Designing a nanobody against a lupin knottin

The target is a knottin of the scorpion toxin family from Lupinus.

Target sequence: MAEAFVKKMTLFIVVTLLVWKIQPAECNALNYPLSPCSQPDCMDNCKRILRELYIIGFCANISSCICIYI

The binding site spans helix, strand and loop, mixing hydrophobic and polar side chains. The binder is a 122-residue nanobody whose variable loops are CDR1, CDR2 and CDR3.

Starting sequence: QVQLQESGGGLVQPGGSLTLSCAASGYTGPPIFTGWFRQAPGKENEGVAAILSKNGITTYADSVKGRFTISRDNAKDTVYLRMNSLKPEDTAIYYCASLFEDDDTRKFYIYWGQGTQVTVSS

This is the structural model for those sequences.
């Protein structure tokens, strides 16, 4: 009984840690209208708006800049 | 599941060169971008370079322009960061990351590697 319980708890802990390690991080996105959209301008605007939360900006099209943040 | 593994870090003298590799596995489709980020002690995480899958456009932080080059080998699912003219200020843990969009939820997800240390000693 005690040994089986310890083995079950150990397996649960190991499985939980493995799932957390392999889980992707969800990001937030902000659509920032920017026309024309250039990659440098998109990134500069995303950095200005989001500061330390900023991850990257990219142009979805000629008129839309997507800012990715935590 | 998607996994990213960085390699190629190490100790190098100022002015030296290193190439980092980010090997990806578990892809079911291409990411929106793959990029390199770095964190030095006591500083915020900083984007270094990225390459967009759709159109191959590359972007760089101002501090690395002209010194670093990002490239992708689609046959190997590997992204490279060639770092030339290294400075002590480039000392950091370098992480690769890939961004995906989930079509069902319309949410964005980022996968991070474990990081590789780059040390530029004066």

All structures and binding outcomes here are computed predictions, and none has been measured. Each trial alters the parent sequence, the best design so far. Numbering is sequential along each chain, and residues belong to the binder unless marked as the target's.

1. Problem: What does Leu99Phe/Ile110Asp do to binding? Solution: It is predicted to impair it. In the parent's CDR3, Leu99 touches target Ile68, while Ile110 rests on target Cys27 and forms a backbone hydrogen bond with target Ala25. The variant has no reliable pose, but extra bulk or a charge may suit these nonpolar contacts poorly.

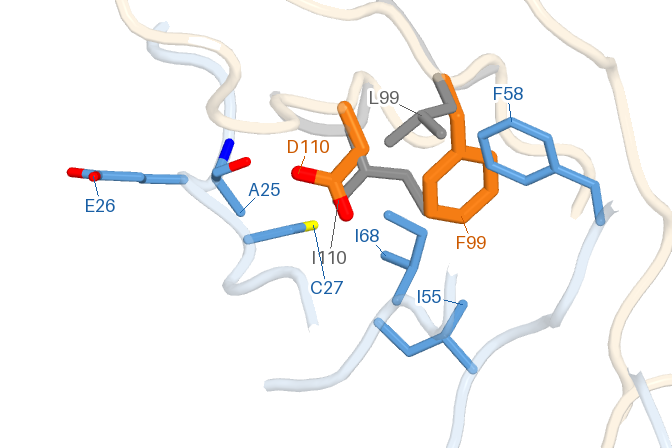
Leu99Phe/Ile110Asp laid onto the parent's pose near target Ala25, Cys27 and Ile68, with old side chains gray, new ones orange and target residues blue. Only one of the repeated predictions is pictured each time, with dashes for its possible hydrogen bonds; the text counts only contacts that most of the models share.

2. Problem: Could Leu99Gln/Phe108Tyr/Tyr111Leu strengthen binding? Solution: No, it is expected to weaken it. In CDR3, the parent's Phe108 lies against target Ala29 and Ile68, and Tyr111 against target Pro24. The variant's placement is uncertain, though added polarity at 99 and 108 could be unwelcome beside target Ile68.

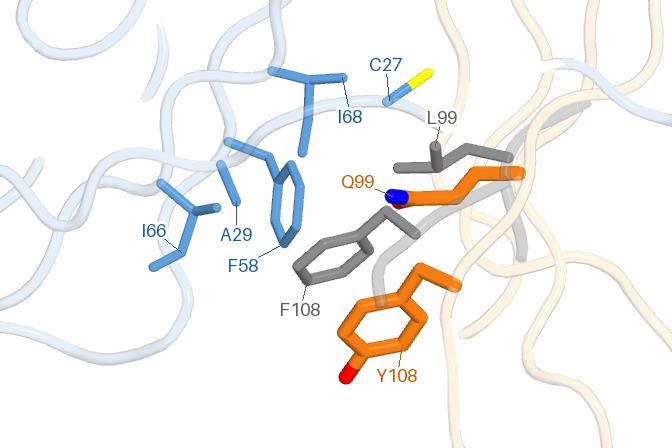
Phe108Tyr and Leu99Gln laid onto the parent's pose near target Ala29 and Ile68.

3. Problem: Does Phe33Ile/Phe108Asn raise binding? Solution: It doesn't; predicted binding falls. The changes remove two rings, Phe33 of CDR1 from target Ile56 and Phe108 from its hydrophobic patch. No dependable pose emerges, but small, polar asparagine seems a poor substitute there.

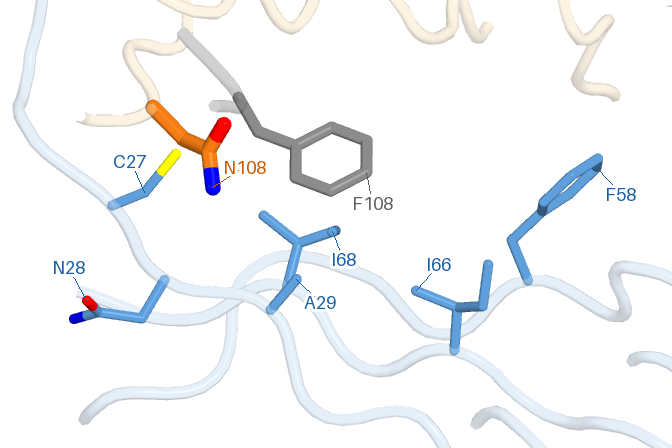
Phe108Asn near target Cys27, Ala29 and Ile68.

4. Problem: How does Ala50Leu/Thr59Tyr/Tyr109Val rank against the parent sequence? Solution: Below it in predicted binding. In CDR2, Ala50 grazes target Ile56 and Thr59 meets target Gln39 and Met43; in CDR3, Tyr109 covers target Pro24 and Glu26. Crowding at the first two or lost coverage at the third could be responsible, but the variant cannot be placed with confidence.

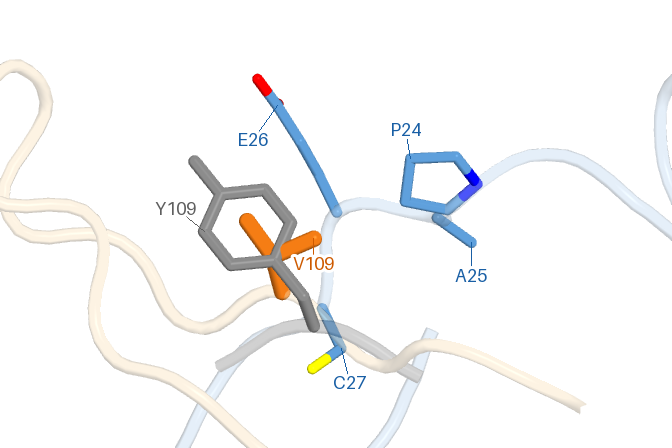
Tyr109Val near target Pro24 and Glu26.

5. Problem: Is Lys54Gln/Ile57Tyr positive, negative or null for affinity? Solution: Strongly positive, by prediction, and both CDR2 changes are kept. Ile57 reaches only target Gln39, whereas Tyr57 spreads across the target's helical Gln39, Pro40 and Met43. Position 54 goes from no steady contact to brushing target Cys59. Elsewhere, Phe108 gains target Ile66 and Thr59 loses target Gln39. The broad ring plausibly supplies the gain, though it is not tested alone.

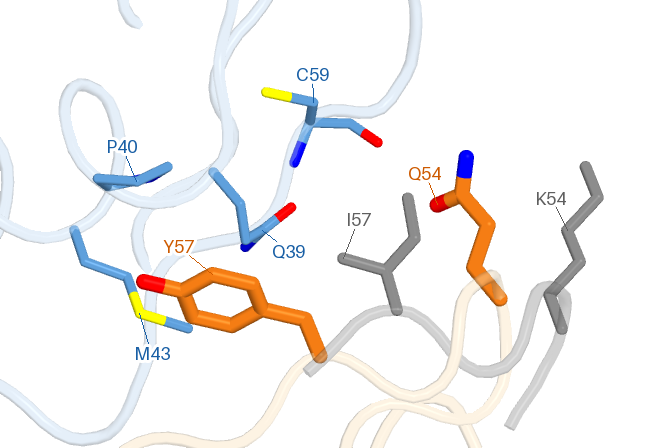
Lys54Gln/Ile57Tyr near target Gln39, Pro40, Met43 and Cys59.

6. Problem: What is the verdict on Phe33Ala/Asn55Asp? Solution: Favourable: modelled binding improves, and both changes carry forward. In CDR2, Asn55 only skims target Gln39, but Asp55 packs against it and forms a hydrogen bond, as suits a carboxylate beside an amide. Ala33 gives up most of the ring's contact with target Ile55 and Ile56, while framework Phe37 picks up target Ile55. A ring at 33 thus appears dispensable.

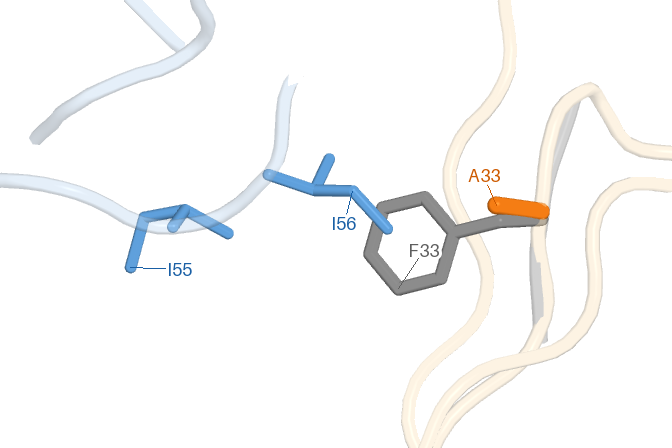
Phe33Ala near target Ile55 and Ile56.

7. Problem: How does Leu52Ile/Tyr111Ala affect binding? Solution: It impairs predicted binding. In CDR2, Ile52 keeps target Gln39 and Met43 but trades target Phe58 for Ile56. Ala111 still touches target Pro24, with less surface to offer, and framework Trp112 loses a backbone hydrogen bond to target Gln23. Either change could be costly.

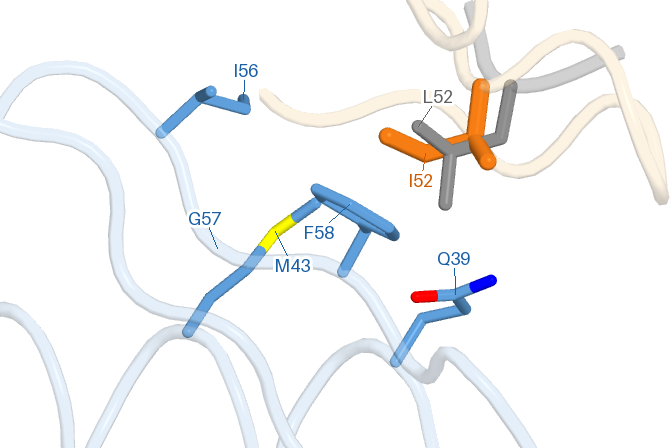
Leu52Ile near target Gln39, Met43, Ile56 and Phe58.

8. Problem: Could Ser53Thr/Thr58Lys/Ile110Leu boost binding? Solution: Yes, the prediction improves, and all three join the parent sequence. CDR2 positions 53 and 58 make no steady target contact before or after. Leu110 keeps the backbone bond to target Ala25 but leaves target Cys27, while Trp112 settles onto target Ala25 and Phe37 loses target Ile55. Leucine, which branches farther from the backbone, may let this stretch sit better.

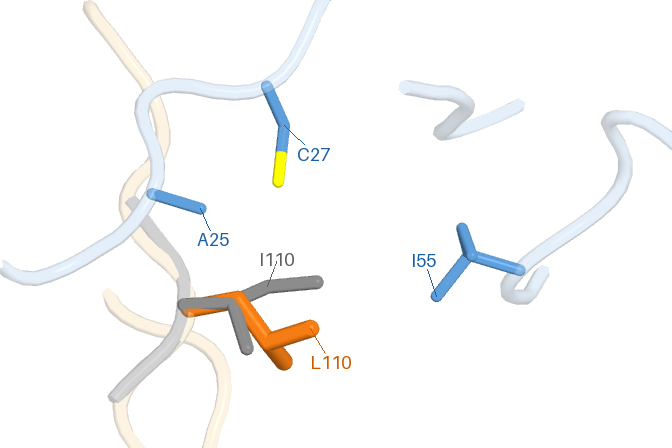
Ile110Leu near target Ala25 and Cys27.

9. Problem: Does Leu52Met/Tyr57Met raise binding? Solution: It doesn't; computed binding drops sharply. Met52 holds target Ile56 and Phe58 but releases target Gln39 and Met43, although Met57 meets the same residues as tyrosine. The pose shifts, and Asp55 loses its hydrogen bond. Flexible methionines may brace the target helix less well than leucine and a ring.

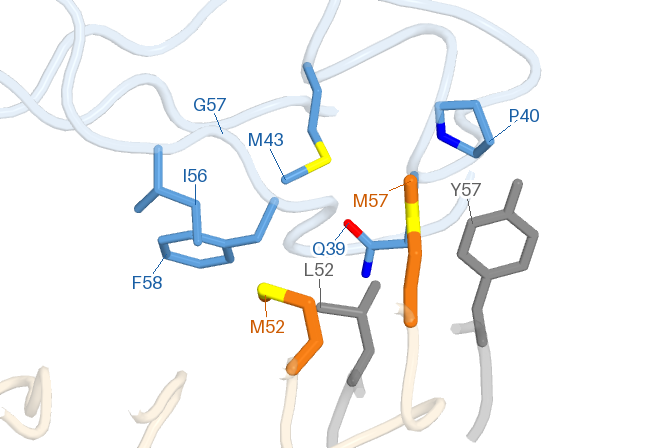
Leu52Met/Tyr57Met near target Gln39, Pro40, Met43 and Phe58.

10. Problem: Where does Asp55Gln/Phe108Trp rank? Solution: Below the parent sequence in modelled binding. Gln55 loses the hydrogen bond to target Gln39 and hardly touches it. Trp108 retains the backbone bond to target Cys27 and contacts with target Ala29, Ile66 and Ile68, but misses target Phe58. Both side chains may be too large for their places.

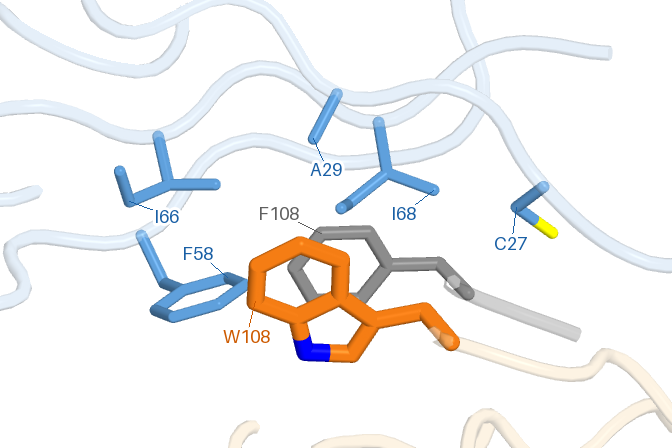
Phe108Trp near target Ala29, Phe58, Ile66 and Ile68.

11. Problem: Is Asp55Glu/Phe108Met positive, negative or null for affinity? Solution: Strongly negative, by prediction. Glu55 keeps the charge but has no steady contact, suggesting that length matters. Met108 keeps target Cys27 and Ala29 but loses target Phe58, Ile66 and Ile68, perhaps for lack of a flat ring. The pose moves, and new contacts from Ala33 and Phe37 apparently fail to compensate.

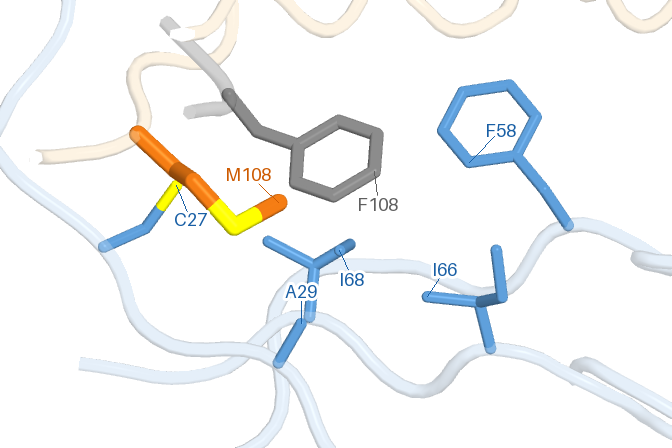
Phe108Met near target Ala29, Phe58, Ile66 and Ile68.

12. Problem: What is the verdict on Leu110Val/Tyr111Phe? Solution: Unfavourable, with much weaker predicted binding. Val110 keeps the backbone bond and regains target Cys27, Phe111 stays on target Pro24, and Trp112 leaves target Ala25. Valine branches near the backbone, like the original isoleucine, which may matter, but these modest differences do not explain so large a drop.

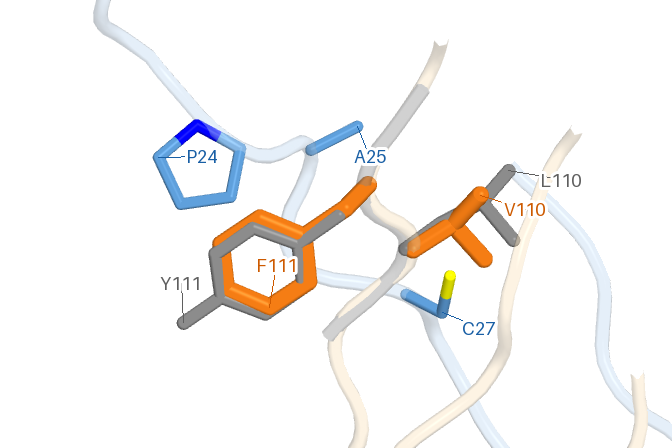
Leu110Val/Tyr111Phe near target Pro24, Ala25 and Cys27.

13. Problem: What does Gly29Glu/Thr34Met/Arg106Gly do to binding? Solution: It has no clear predicted effect, so the parent sequence stays. Positions 29 and 34 in CDR1 and 106 in CDR3 lack steady target contacts in either version, which probably explains their tolerance.

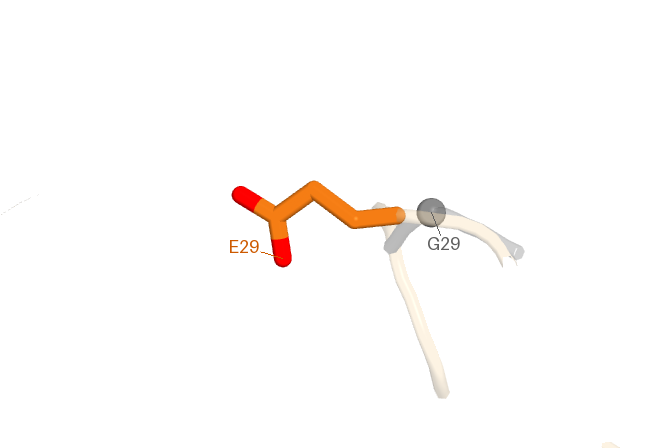
Gly29Glu, with no target residue close enough to draw.

14. Problem: Could Asp104Gly/Leu110Ile strengthen binding? Solution: No, it is expected to reduce it. Ile110 returns to target Cys27 and Trp112 leaves target Ala25, as with valine. Position 104 makes no steady contact either way, yet Lys107 loses its salt bridge to target Glu26. Glycine may loosen CDR3, so isoleucine cannot take the blame alone.

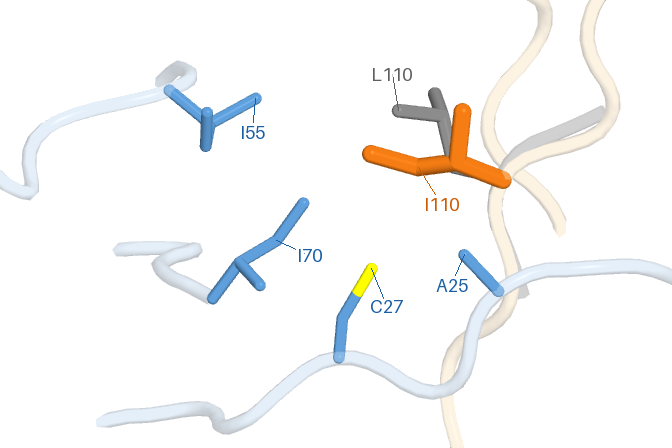
Leu110Ile near target Ala25 and Cys27.

15. Problem: Does Tyr57Glu/Tyr109Phe raise binding? Solution: It doesn't; predicted binding falls steeply. Both positions keep their partners, but Glu57 puts a charge against target Pro40 and Met43, and Phe109 lacks a hydroxyl beside target Glu26. Thr59 and the backbone of Tyr60 gain hydrogen bonds to target Lys47, while Thr59 loses target Met43 and Trp112 loses target Ala25. The chemistry of a contact seems to matter as much as its presence.

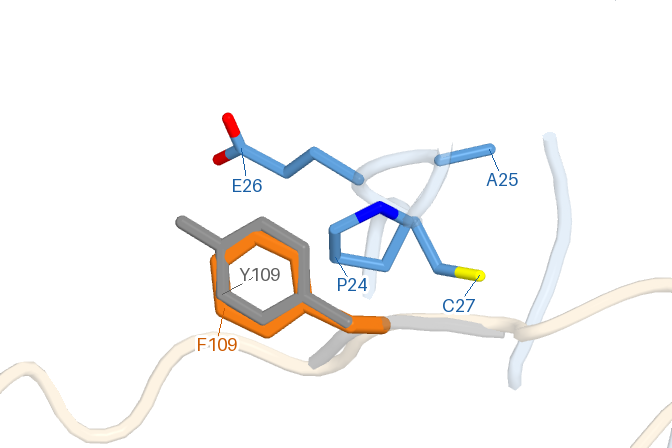
Tyr109Phe near target Pro24 and Glu26.

16. Problem: How does Lys107Asn/Phe108Trp rank against the parent sequence? Solution: Below it in computed binding. Asn107 replaces the salt bridge to target Glu26 with a hydrogen bond, giving up the charge pairing. Trp108 reaches target Phe58 this time but misses target Ile66. In both its trials, tryptophan covers less of the patch than phenylalanine.

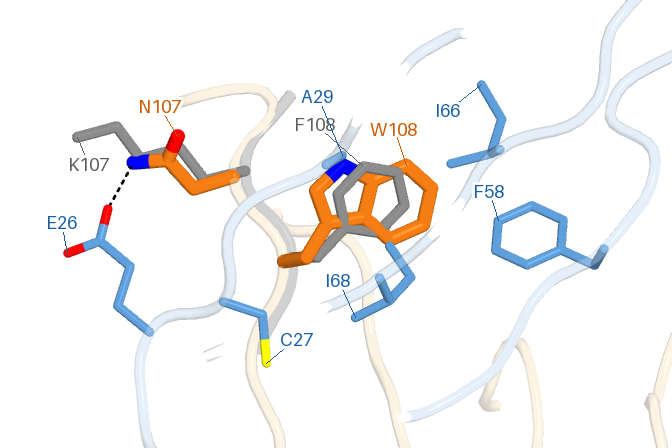
Lys107Asn/Phe108Trp near target Glu26, Phe58 and Ile66.

17. Problem: Is Gln54Ser/Asp103Glu positive, negative or null for affinity? Solution: Essentially null, by prediction, and it is not kept. Position 54 swaps a glancing touch on target Cys59 for one on target Gln39, and CDR3 position 103 has no steady contact with either acid. Both appear peripheral.

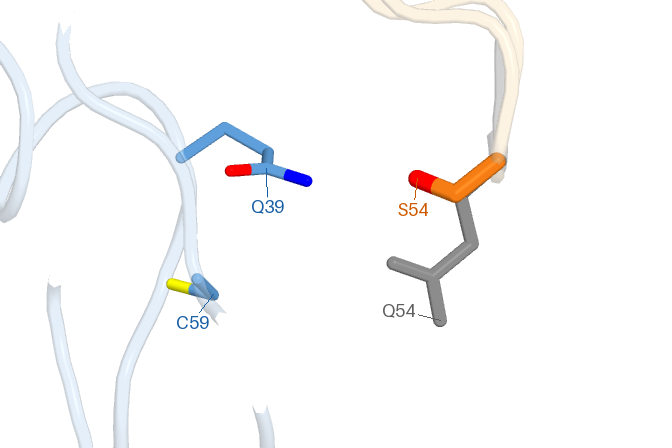
Gln54Ser near target Gln39 and Cys59.

The best design overall comes from trial 8 and carries Phe33Ala/Ser53Thr/Lys54Gln/Asn55Asp/Ile57Tyr/Thr58Lys/Ile110Leu. It is predicted to bind far better than the start, with a confidently modelled interface.

Final sequence: QVQLQESGGGLVQPGGSLTLSCAASGYTGPPIATGWFRQAPGKENEGVAAILTQDGYKTYADSVKGRFTISRDNAKDTVYLRMNSLKPEDTAIYYCASLFEDDDTRKFYLYWGQGTQVTVSS

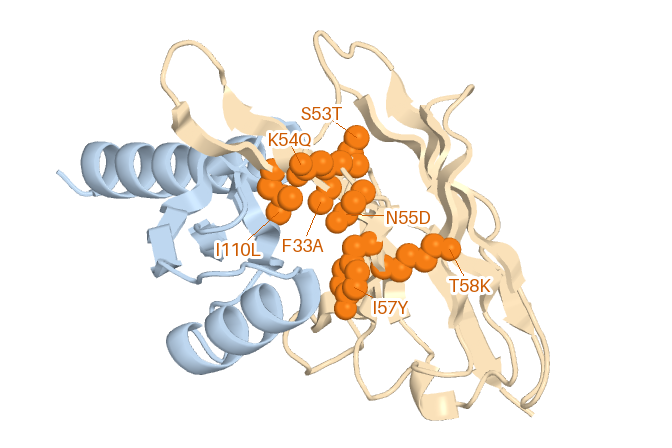
The final complex, with the target pale blue, the binder pale orange and side chains that differ from the start as orange spheres.

The predictions favour a binder that grips two regions, although no change was tested alone. On the target helix, they favour a broad ring, Tyr57, over target Gln39, Pro40 and Met43, and a short acceptor, Asp55, for target Gln39. Leu52 links this helix to target Ile56 and Phe58.

Along the target strands, they favour CDR3 backbone bonds to target Ala25 and Cys27, with Phe108 covering target Ala29, Phe58, Ile66 and Ile68 and the aliphatic Leu99 beside it. They also favour a positive Lys107 for target Glu26, tyrosines at 109 and 111 against target Pro24, and leucine at 110, which accompanies Trp112 resting on target Ala25.

The predictions argue against replacing Phe108, lengthening Asp55, putting methionine or an acid at 57, or branching close to the backbone at 52 or 110. Positions 29, 34, 54, 103 and 106 appear to leave more freedom.